The target is a type III pantothenate kinase from Arenimonas, an enzyme of coenzyme A biosynthesis; the sequence used may be one domain of it. The binder is a nanobody, a single antibody domain of 126 residues. Everything that follows, structures and changes in binding alike, comes from computation; nothing has been measured. Residues are numbered sequentially along each chain as shown, not by an antibody scheme.

Target: MADILIDSGNSRLKLARREPVGWQRVAALDFDDAHALEQALAVLAAPDVERVFLASVSKGWRAERLDYLLSGLRVPVHPIESMAEIGRLRVAYAQPRQLGVDRFLALLAASDDARDCLLLSFGSALTVDALAADGRHLGGLIAPSPAFQWQAMRDRFPGLFERQGDAGLLADNTADALATGIRHQLLGMLQRVLDGAFGGAEVPVLVGGGDAGIWLPQLPGRVEAAPDLVFLGMLRYIELNGA

Starting binder: QVQLQESGGGLVAAGGSLRLSCAASGNNLDNFIFGWYRQAPGKERELVASILFRFFKLYADSVKGRFTISRDNAKNTVYLAMASLKPEDTAVYYCAAGDYETADYYFGGEEAMDYWGQGTQVTVSS

Modelled complex:
């Protein structure tokens, strides 16, 4: 008997399989791949699958494709939505449904650690959320990711940013100047949050998302890799709701 | 290369407590999953508890609420605090570790575990 967990973002559809004593990643699919729907269906239609849990921030045609895929299933689909509180977690947003379910689940997973921390996520957007040791979410921010900024500049100025430059303090060529600016925006923003959050106390920064590996060595402070927080949050959500 | 050494096993009366330790040696183990497994005589080895990173924990139903897994990254040591011990908890307890970075990683299963300790005996007298 198994559950399938779906983390549906703005570019990728990620699937995991949950069993009574464990879980594993089973697919990470590009919505633009012509065969993505077939691959997802093969995972979801496995004969021992009893339930599907869905965490989705997908919009537009991607949401419609996902709805079509799920409408054909013979098992219940349980959408997860952001909530004001669950377990230790207390969400800062006055309207909890406005918090992306991916951020909500990452906060839920991290809340068991019982430490003041920041969650830094390299997803479609860059996000930071502050989480107190007692489980209170203190709020967060959303910014363009480094990858998004790079692509936006390449799209806006064709031919000018063909190579990805090397960041420094200041640059003497155009490619390095862009890399330098993007890096300063990320590190400067993070440092400002570190300086002000929790009264300036040094706290761990839990780092996840697709580009985490690229940035981990460059980040200031006490950084810790934290991959798969959305899936771990889904596992915790299921446990807390009596699954 | 990772090496694991269990300690803290022994004889304890039913209702008592023990704390097992697993000292891990190797380079930067922050991304490793760690687990405690046990094997009673004539039975298959079973998961007791596992911990990913520092905080994400999974427990077998038979020990939930009584056992606690924890990790001290500074000491590279994983603990199993065992309370309200029962005779059926009698087994050899093994520490295990695996590198989380591999694709299709199965958290909580033995196939995720690349390294195993030699085991420590826990005996709970009735």

The starting design is modelled with two loops against the kinase. CDR2 carries a greasy row: Leu52, Phe53 and Phe56 meet the target's Leu232, Phe53 also reaches Ala226 and Pro227, Phe56 extends to Leu235, and Phe55 sits among Ala109, Ala110, Asp113, Leu206 and Leu229. Within the same loop, Arg54 lies near the target's Arg115, a like charge. CDR3 covers a strand and a neighboring loop: Tyr106 and Phe107 lie against Trp23, Tyr106 also touches Gln24, and Tyr100 rests on Pro227 while hydrogen-bonding to Asp228. Framework Lys64 forms a salt bridge with Glu239. Each mutant is built from the best design so far, the incumbent. A mutant predicted to bind better takes over that role with all its replacements; otherwise they are dropped.

Affinity of the binder for the target following Y100S/D104E/Y105H/G109V, with the starting design as reference, is predicted to decrease. All four replacements lie in CDR3. Tyr100 is the substantial contact, on Pro227 and Asp228; the other three only graze the target's Val21, Trp23 and Gln24. The mutant's modelled placement is too uncertain to show new contacts. Serine is much smaller than tyrosine and has no ring to cover Pro227, which may contribute, though the four changes cannot be separated. The starting design remains the incumbent.

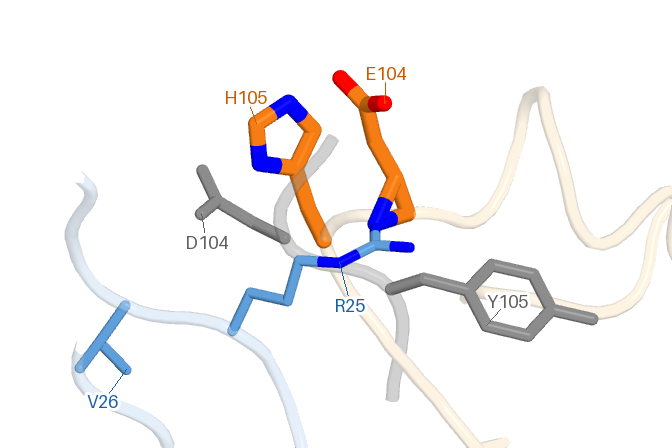
Close-up of Y105H/D104E, with the old side chains gray, the new ones orange and the target's Arg25 and Val26 blue. Only one of the repeated predictions is pictured each time, with dashes for its possible hydrogen bonds; the text counts only contacts that most of the models share.

Introducing F55A/F56Y/Y100Q/D104T into the binder decreases its predicted affinity for the target. In the incumbent, Phe55 fills a site between the target's helices, beside Ala109, Ala110 and Leu229, and Phe56 covers Leu232 and Leu235. Alanine at 55 is left with little side chain to fill that space, a likely part of the predicted loss. Y100Q also removes the ring over Pro227, so the blame is shared, and the new interface is not resolved with confidence. The incumbent is unchanged.

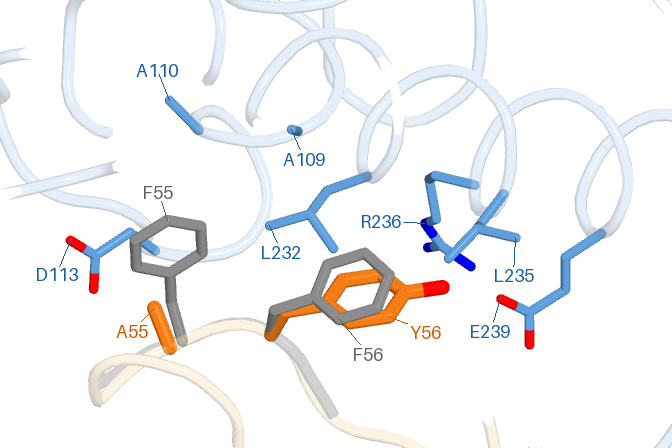
Close-up of F56Y/F55A, the mutant laid onto the earlier design's pose, with the target's Ala109, Ala110, Asp113, Leu232, Leu235, Arg236 and Glu239.

L52F/F56Q/Y106S leaves the binder, by prediction, a weaker binder than the incumbent. Leu52 and Phe56 both rest on the target's Leu232 in CDR2, while Tyr106 lies against Trp23 and Gln24 from CDR3. Glutamine puts a polar group where Phe56 meets two leucines, and serine takes away the ring facing Trp23; either could account for the predicted loss. The model gives no dependable view of what replaces these contacts, and L52F cannot be judged by itself. None of the three is kept.

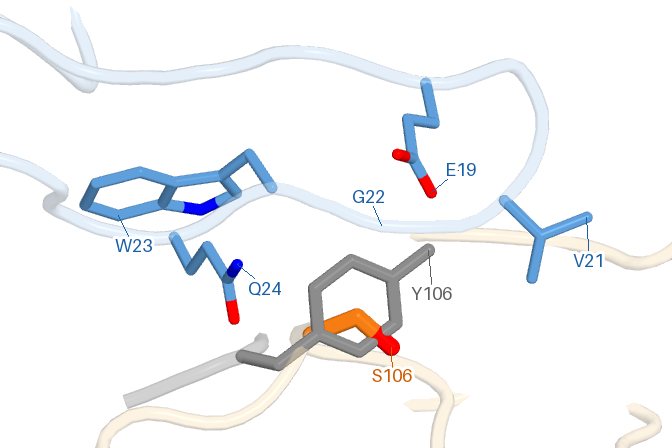
Close-up of Y106S, with the target's Glu19, Val21, Gly22, Trp23 and Gln24.

Affinity of the binder for the target following F55K/Y100L/A103Y/F107Y, with the incumbent as reference, is predicted to decrease. Phe55 is the deeply engaged residue here, Tyr100 contacts Pro227 and Asp228, Phe107 contacts Trp23, and Ala103 has no steady partner. Asp113 might seem to invite a lysine at 55, but the surroundings are mostly nonpolar, and burying a charge among Ala109, Ala110 and Leu229 is probably unfavorable. The pose is uncertain and the four effects are entangled. The incumbent stands.

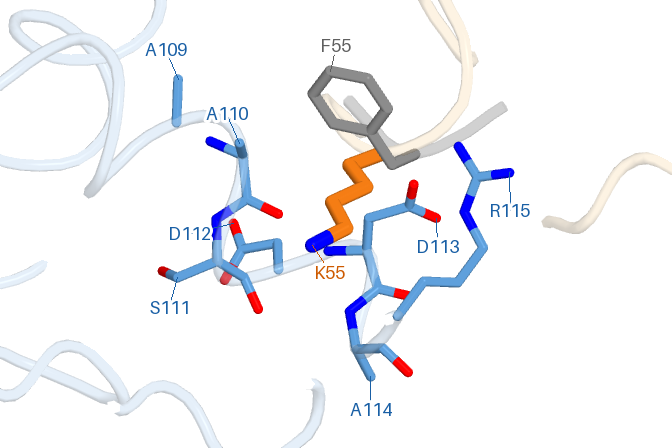
Close-up of F55K, the mutant laid onto the earlier design's pose, with the target's Ala109, Ala110, Ser111, Asp112, Asp113, Ala114 and Arg115.

Introducing L29I/Y100W/Y106L into the binder decreases its predicted affinity for the target. Leu29, in CDR1, has no steady contact to lose. The other two sites face the strand and loop: Tyr106 on Trp23 and Gln24, Tyr100 on Pro227 and Asp228. Tryptophan keeps an aromatic surface at 100 but lacks tyrosine's hydroxyl, and leucine at 106 is greasy but not aromatic. Losing either feature may matter; without a trustworthy pose, the shares cannot be assigned. The replacements are discarded.

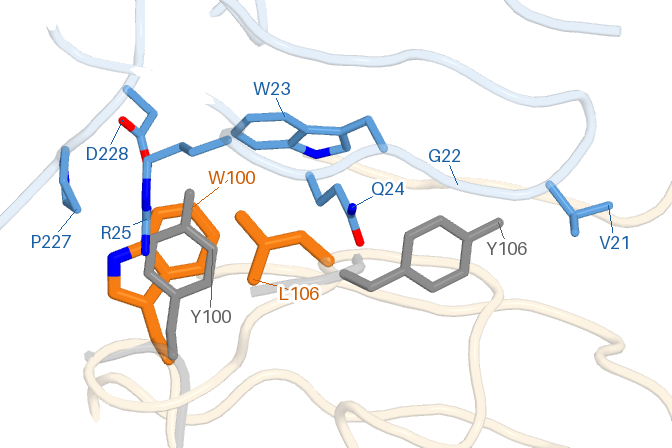
Close-up of Y106L/Y100W, the mutant laid onto the earlier design's pose, with the target's Val21, Gly22, Trp23, Gln24, Arg25, Pro227 and Asp228.

F56Y/L58N/F107S leaves the binder, by prediction, a weaker binder. Phe56 lies on Leu232 and Leu235, Phe107 on Trp23, and Leu58, at the end of CDR2, has only a slight touch on Val21. The plainest loss is at 107, where serine offers no aromatic surface to Trp23. Tyrosine at 56 preserves the ring but brings a hydroxyl toward two leucines, a smaller change in character. How the mutant sits is unclear, and the incumbent continues.

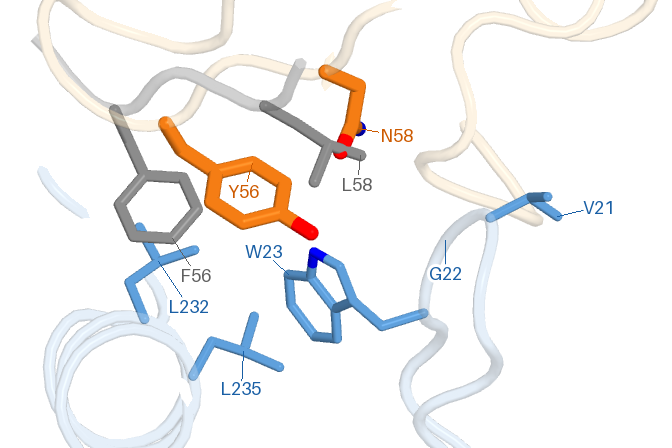
Close-up of F56Y/L58N, with the target's Val21, Gly22, Trp23, Leu232 and Leu235.

Affinity of the binder for the target following N31Q/L52F/F55W/F56L, with the incumbent as reference, is predicted to decrease. Asn31, in CDR1, merely brushes Ala225; the other three belong to the CDR2 row. Every CDR2 replacement is still hydrophobic, so greasiness alone does not seem to be enough. Size is one possible reason: tryptophan is bulkier than the phenylalanine lodged beside Ala109 and Ala110, and leucine is smaller than the one on Leu232 and Leu235. The contacts cannot confirm this, since the pose is unsure. The incumbent holds.

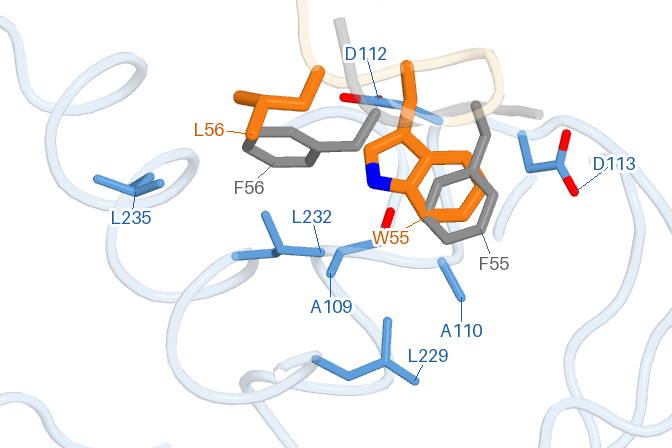
Close-up of F55W/F56L, with the target's Ala109, Ala110, Asp112, Asp113, Leu229, Leu232 and Leu235.

Introducing R54S/L58I/D104E into the binder increases its predicted affinity for the target. At 54, an arginine near the target's Arg115 gives way to a serine that hydrogen-bonds to Arg115 and Glu224. Relief of like-charge repulsion is a reasonable inference. The other two sites offer little explanation: Ile58 has no steady contact, where Leu58 had a faint one, and Glu104 grazes Gln24 much as Asp104 did. Phe55 gains Ala226, Lys57 gains a backbone hydrogen bond to Arg236, and Phe56 gives up Leu235. All three replacements carry forward in the new incumbent.

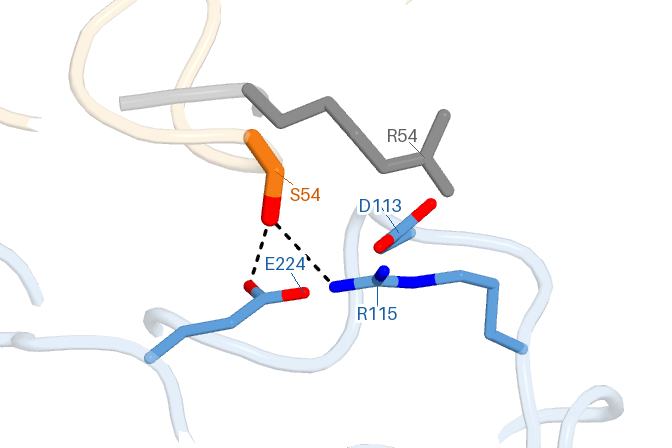
Close-up of R54S, with the target's Asp113, Arg115 and Glu224.

F56S/Y100L/Y106N leaves the binder, by prediction, a much weaker binder than this new incumbent. Phe56 now covers Ala109, Leu232 and Arg236; Tyr100 keeps Pro227 and Asp228; Tyr106 lies along Trp23, Gln24 and Arg25, hydrogen-bonds to Arg25 and pairs backbone to backbone with Trp23. Three aromatic rings vanish together, and the loss of that much nonpolar surface probably underlies the large predicted drop. No single site can be held responsible, and no reliable new contacts appear. The incumbent is retained.

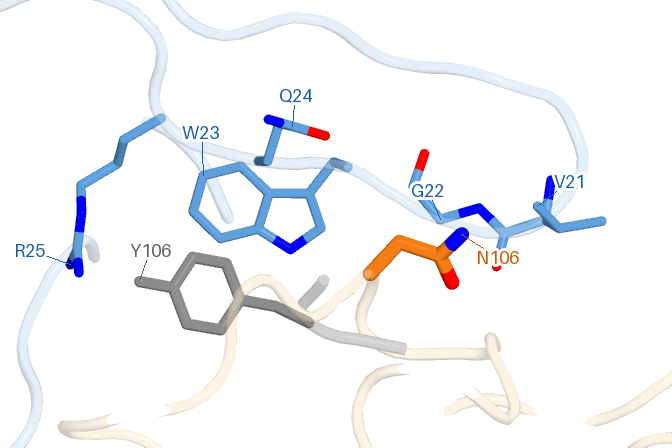
Close-up of Y106N, the mutant laid onto the earlier design's pose, with the target's Val21, Gly22, Trp23, Gln24 and Arg25.

Affinity of the binder for the target following F53L/F55R/Y105R, with the incumbent as reference, is predicted to decrease greatly. Phe53 rests on Ala226 and Pro227, Phe55 on Ala109, Ala110, Asp113, Leu206, Ala226 and Leu229, and Tyr105 on Gln24. Arginine at 55 places a positive charge in largely nonpolar surroundings, as lysine did, and this is the likeliest burden. F53L and Y105R may add to it; the unsettled pose does not tell. All three are dropped.

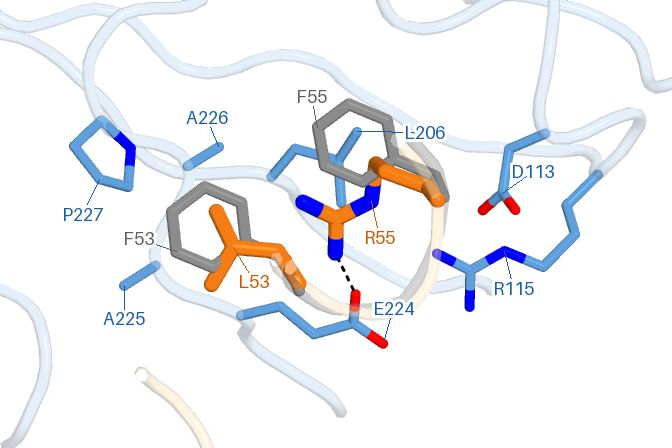
Close-up of F55R/F53L, with the target's Asp113, Arg115, Leu206, Glu224, Ala225, Ala226 and Pro227.

Introducing F53W/F55M/Y100Q/G109L into the binder greatly decreases its predicted affinity for the target. Methionine at 55 is nonpolar yet has no ring, and glutamine at 100 again gives up the aromatic contact with Pro227. Tryptophan at 53 enlarges the side chain over Ala226 and Pro227. Gly109 pairs backbone to backbone with the target's Val21, next to which leucine adds bulk. Loss of aromatic surface at 55 and 100 is a plausible cause, but the modelled interface is too vague to test it. The incumbent remains.

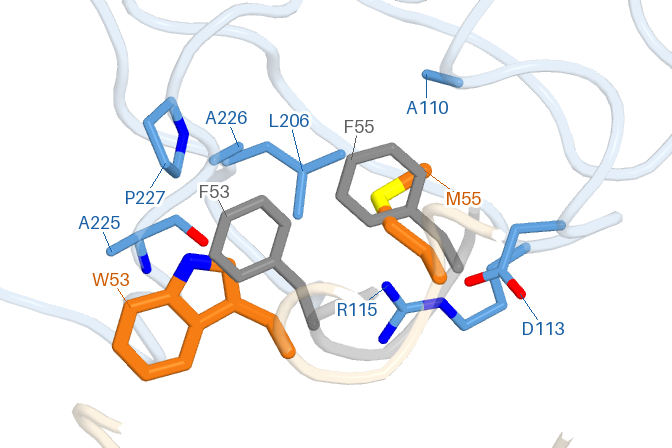
Close-up of F55M/F53W, with the target's Ala110, Asp113, Arg115, Leu206, Ala225, Ala226 and Pro227.

F53G/S54R/G98V/E104D leaves the binder, by prediction, a much weaker binder. Two replacements, S54R and E104D, restore residues of the starting design. Gly98 has no steady contact and Glu104 only a light one on Gln24, so the visible losses are Phe53's cover of Ala226 and Pro227 and Ser54's hydrogen bonds to Arg115 and Glu224. Glycine has no side chain to cover anything, a likely contributor. Whether arginine at 54 also hurts cannot be separated here. The incumbent keeps Phe53 and Ser54.

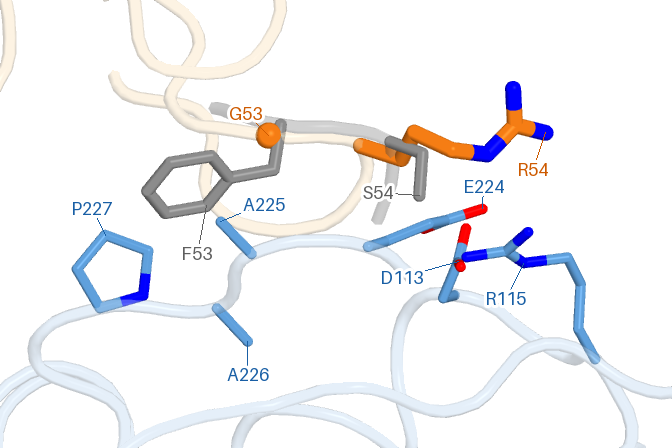
Close-up of S54R/F53G, with the target's Asp113, Arg115, Glu224, Ala225, Ala226 and Pro227.

Affinity of the binder for the target following F53G/F55Y/Y105F/G109D, with the incumbent as reference, is predicted to decrease. This time the contacts can be read. Gly53 only grazes Glu224, and Tyr55 retains Leu206, Ala226 and Leu229 but leaves Ala109, Ala110 and Asp113. Asp109 loses the backbone pairing with Val21, and Leu52 loses Leu232. Phe105 makes light contacts with Gly22, Trp23 and Gln24, and Ser54 gains a backbone hydrogen bond to Glu224. The shrunken nonpolar contact in CDR2 probably outweighs these gains. The incumbent is kept.

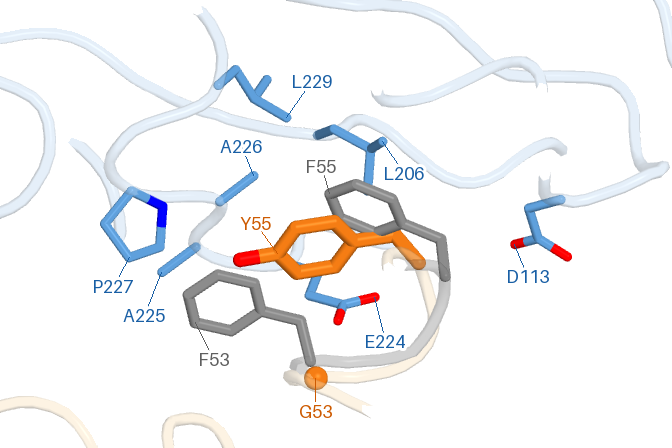
Close-up of F55Y/F53G, with the target's Asp113, Leu206, Glu224, Ala225, Ala226, Pro227 and Leu229.

Introducing S54R/I58Q/A103N/Y106F into the binder greatly increases its predicted affinity for the target. Arg54 is again near Arg115, but now also forms a salt bridge with Asp113, which may offset the repulsion. Phe106 gives up Tyr106's hydrogen bond to Arg25 and its backbone pairing with Trp23, yet spreads over Glu19, Val21, Gly22, Trp23 and Gln24. Asn103 gains a hydrogen bond to Arg25 through its backbone, and Gln58 brushes Gly22 and Trp23. Phe53 and Phe56 regain Leu232 and Leu235 respectively. The credit is shared, and all four replacements join the new incumbent.

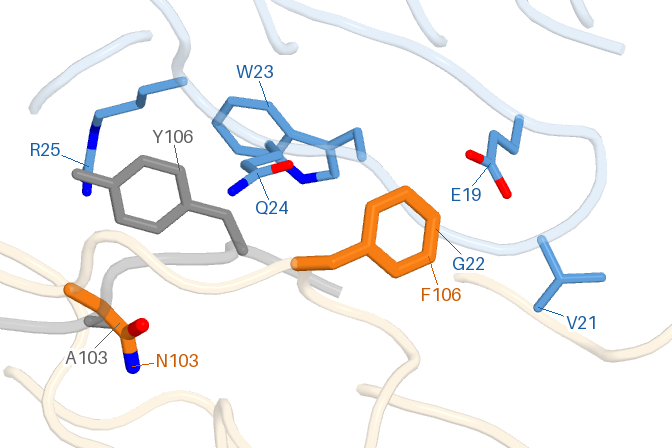
Close-up of Y106F/A103N, the old binder laid onto the new pose, with the target's Glu19, Val21, Gly22, Trp23, Gln24 and Arg25.

Q58R/Y100S/F106V leaves the binder, by prediction, a much weaker binder than the incumbent. Tyr100 there touches Trp23, Arg25, Pro227 and Asp228, with hydrogen bonds to Arg25 and Asp228, while Phe106 blankets the strand and its adjoining loop. Valine is nonpolar but small and ringless, and serine is smaller still, so lost aromatic surface is the likely reason. Q58R alters a site of light contact, and its part is unknown. The mutant's placement is doubtful, and the incumbent stays.

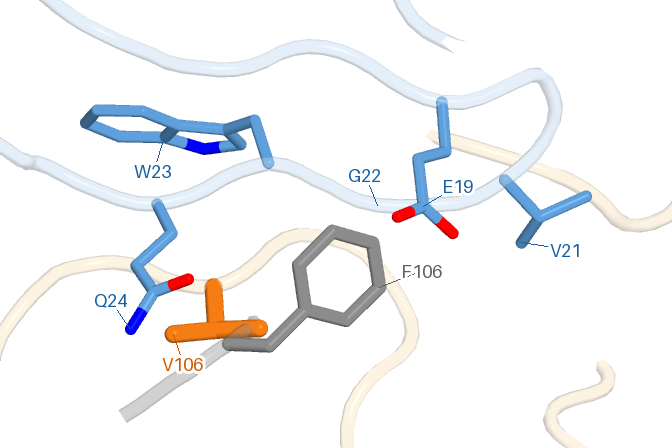
Close-up of F106V, the mutant laid onto the earlier design's pose, with the target's Glu19, Val21, Gly22, Trp23 and Gln24.

Affinity of the binder for the target following F56I/Q58M/Y105L, with the incumbent as reference, is predicted to decrease greatly. Phe56 is the main contact of the three, on Leu232 and Leu235; Gln58 and Tyr105 touch Trp23 and its neighbors only lightly. Isoleucine is hydrophobic but smaller than phenylalanine and not aromatic, which may leave the leucines less well covered. That alone hardly explains so large a predicted drop, and the uncertain pose adds no clue. The replacements are dropped.

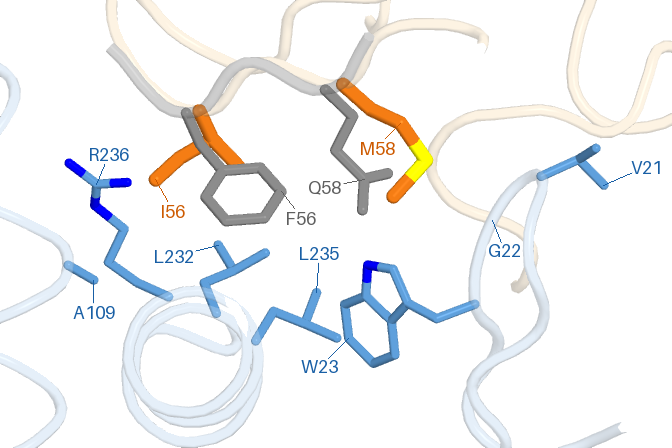
Close-up of F56I/Q58M, with the target's Val21, Gly22, Trp23, Ala109, Leu232, Leu235 and Arg236.

The overall best is therefore the mutant carrying S54R/I58Q/A103N/Y106F on top of the earlier gains. Relative to the starting design it differs by L58Q/A103N/D104E/Y106F, since position 54 has returned to arginine. It is predicted to bind far better than the start, with moderate confidence in the modelled interface.

Final binder: QVQLQESGGGLVAAGGSLRLSCAASGNNLDNFIFGWYRQAPGKERELVASILFRFFKQYADSVKGRFTISRDNAKNTVYLAMASLKPEDTAVYYCAAGDYETNEYFFGGEEAMDYWGQGTQVTVSS

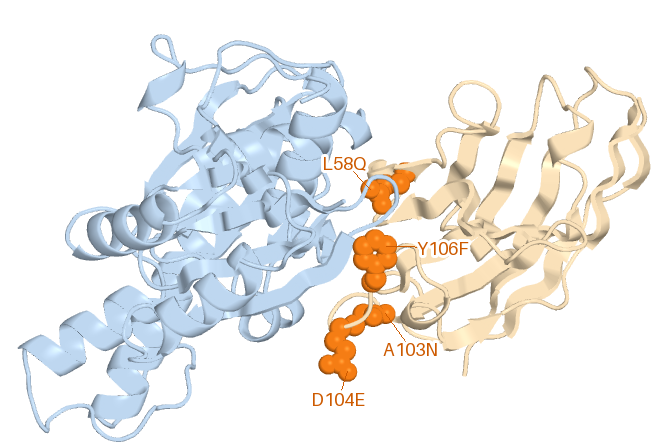
The whole final complex, target pale blue and binder pale orange, with the side chains that differ from the start as orange spheres.

What this target wants, as far as the predictions go, is a broad nonpolar and aromatic surface with a few well-placed polar contacts. In CDR2 they favor phenylalanine at 53, 55 and 56, against Ala226 and Pro227, the Ala109–Asp113 helix and Leu229, and Leu232 and Leu235. Smaller, polar or charged substitutes there, and tryptophan at 53 or 55, appear only in mutants predicted to bind less well. Leu52 is likewise best left alone. Arginine at 54 looks useful when it reaches Asp113; without that partner, its closeness to Arg115 may be a cost.

In CDR3 the predictions favor tyrosine at 100, which combines a ring with a hydrogen bond to Asp228, and phenylalanine at 106 and 107 around Trp23. Serine, leucine, asparagine and valine at 106 all accompany predicted losses. Gly109 is best kept, as valine, leucine and aspartate all come with predicted decreases in affinity. Position 58 tolerates change without showing a clear rule, and Asn103 makes its listed contact through the backbone, so the value of its side chain is unproven. Because every mutant combines several replacements, these are preferences to test singly, not settled rules.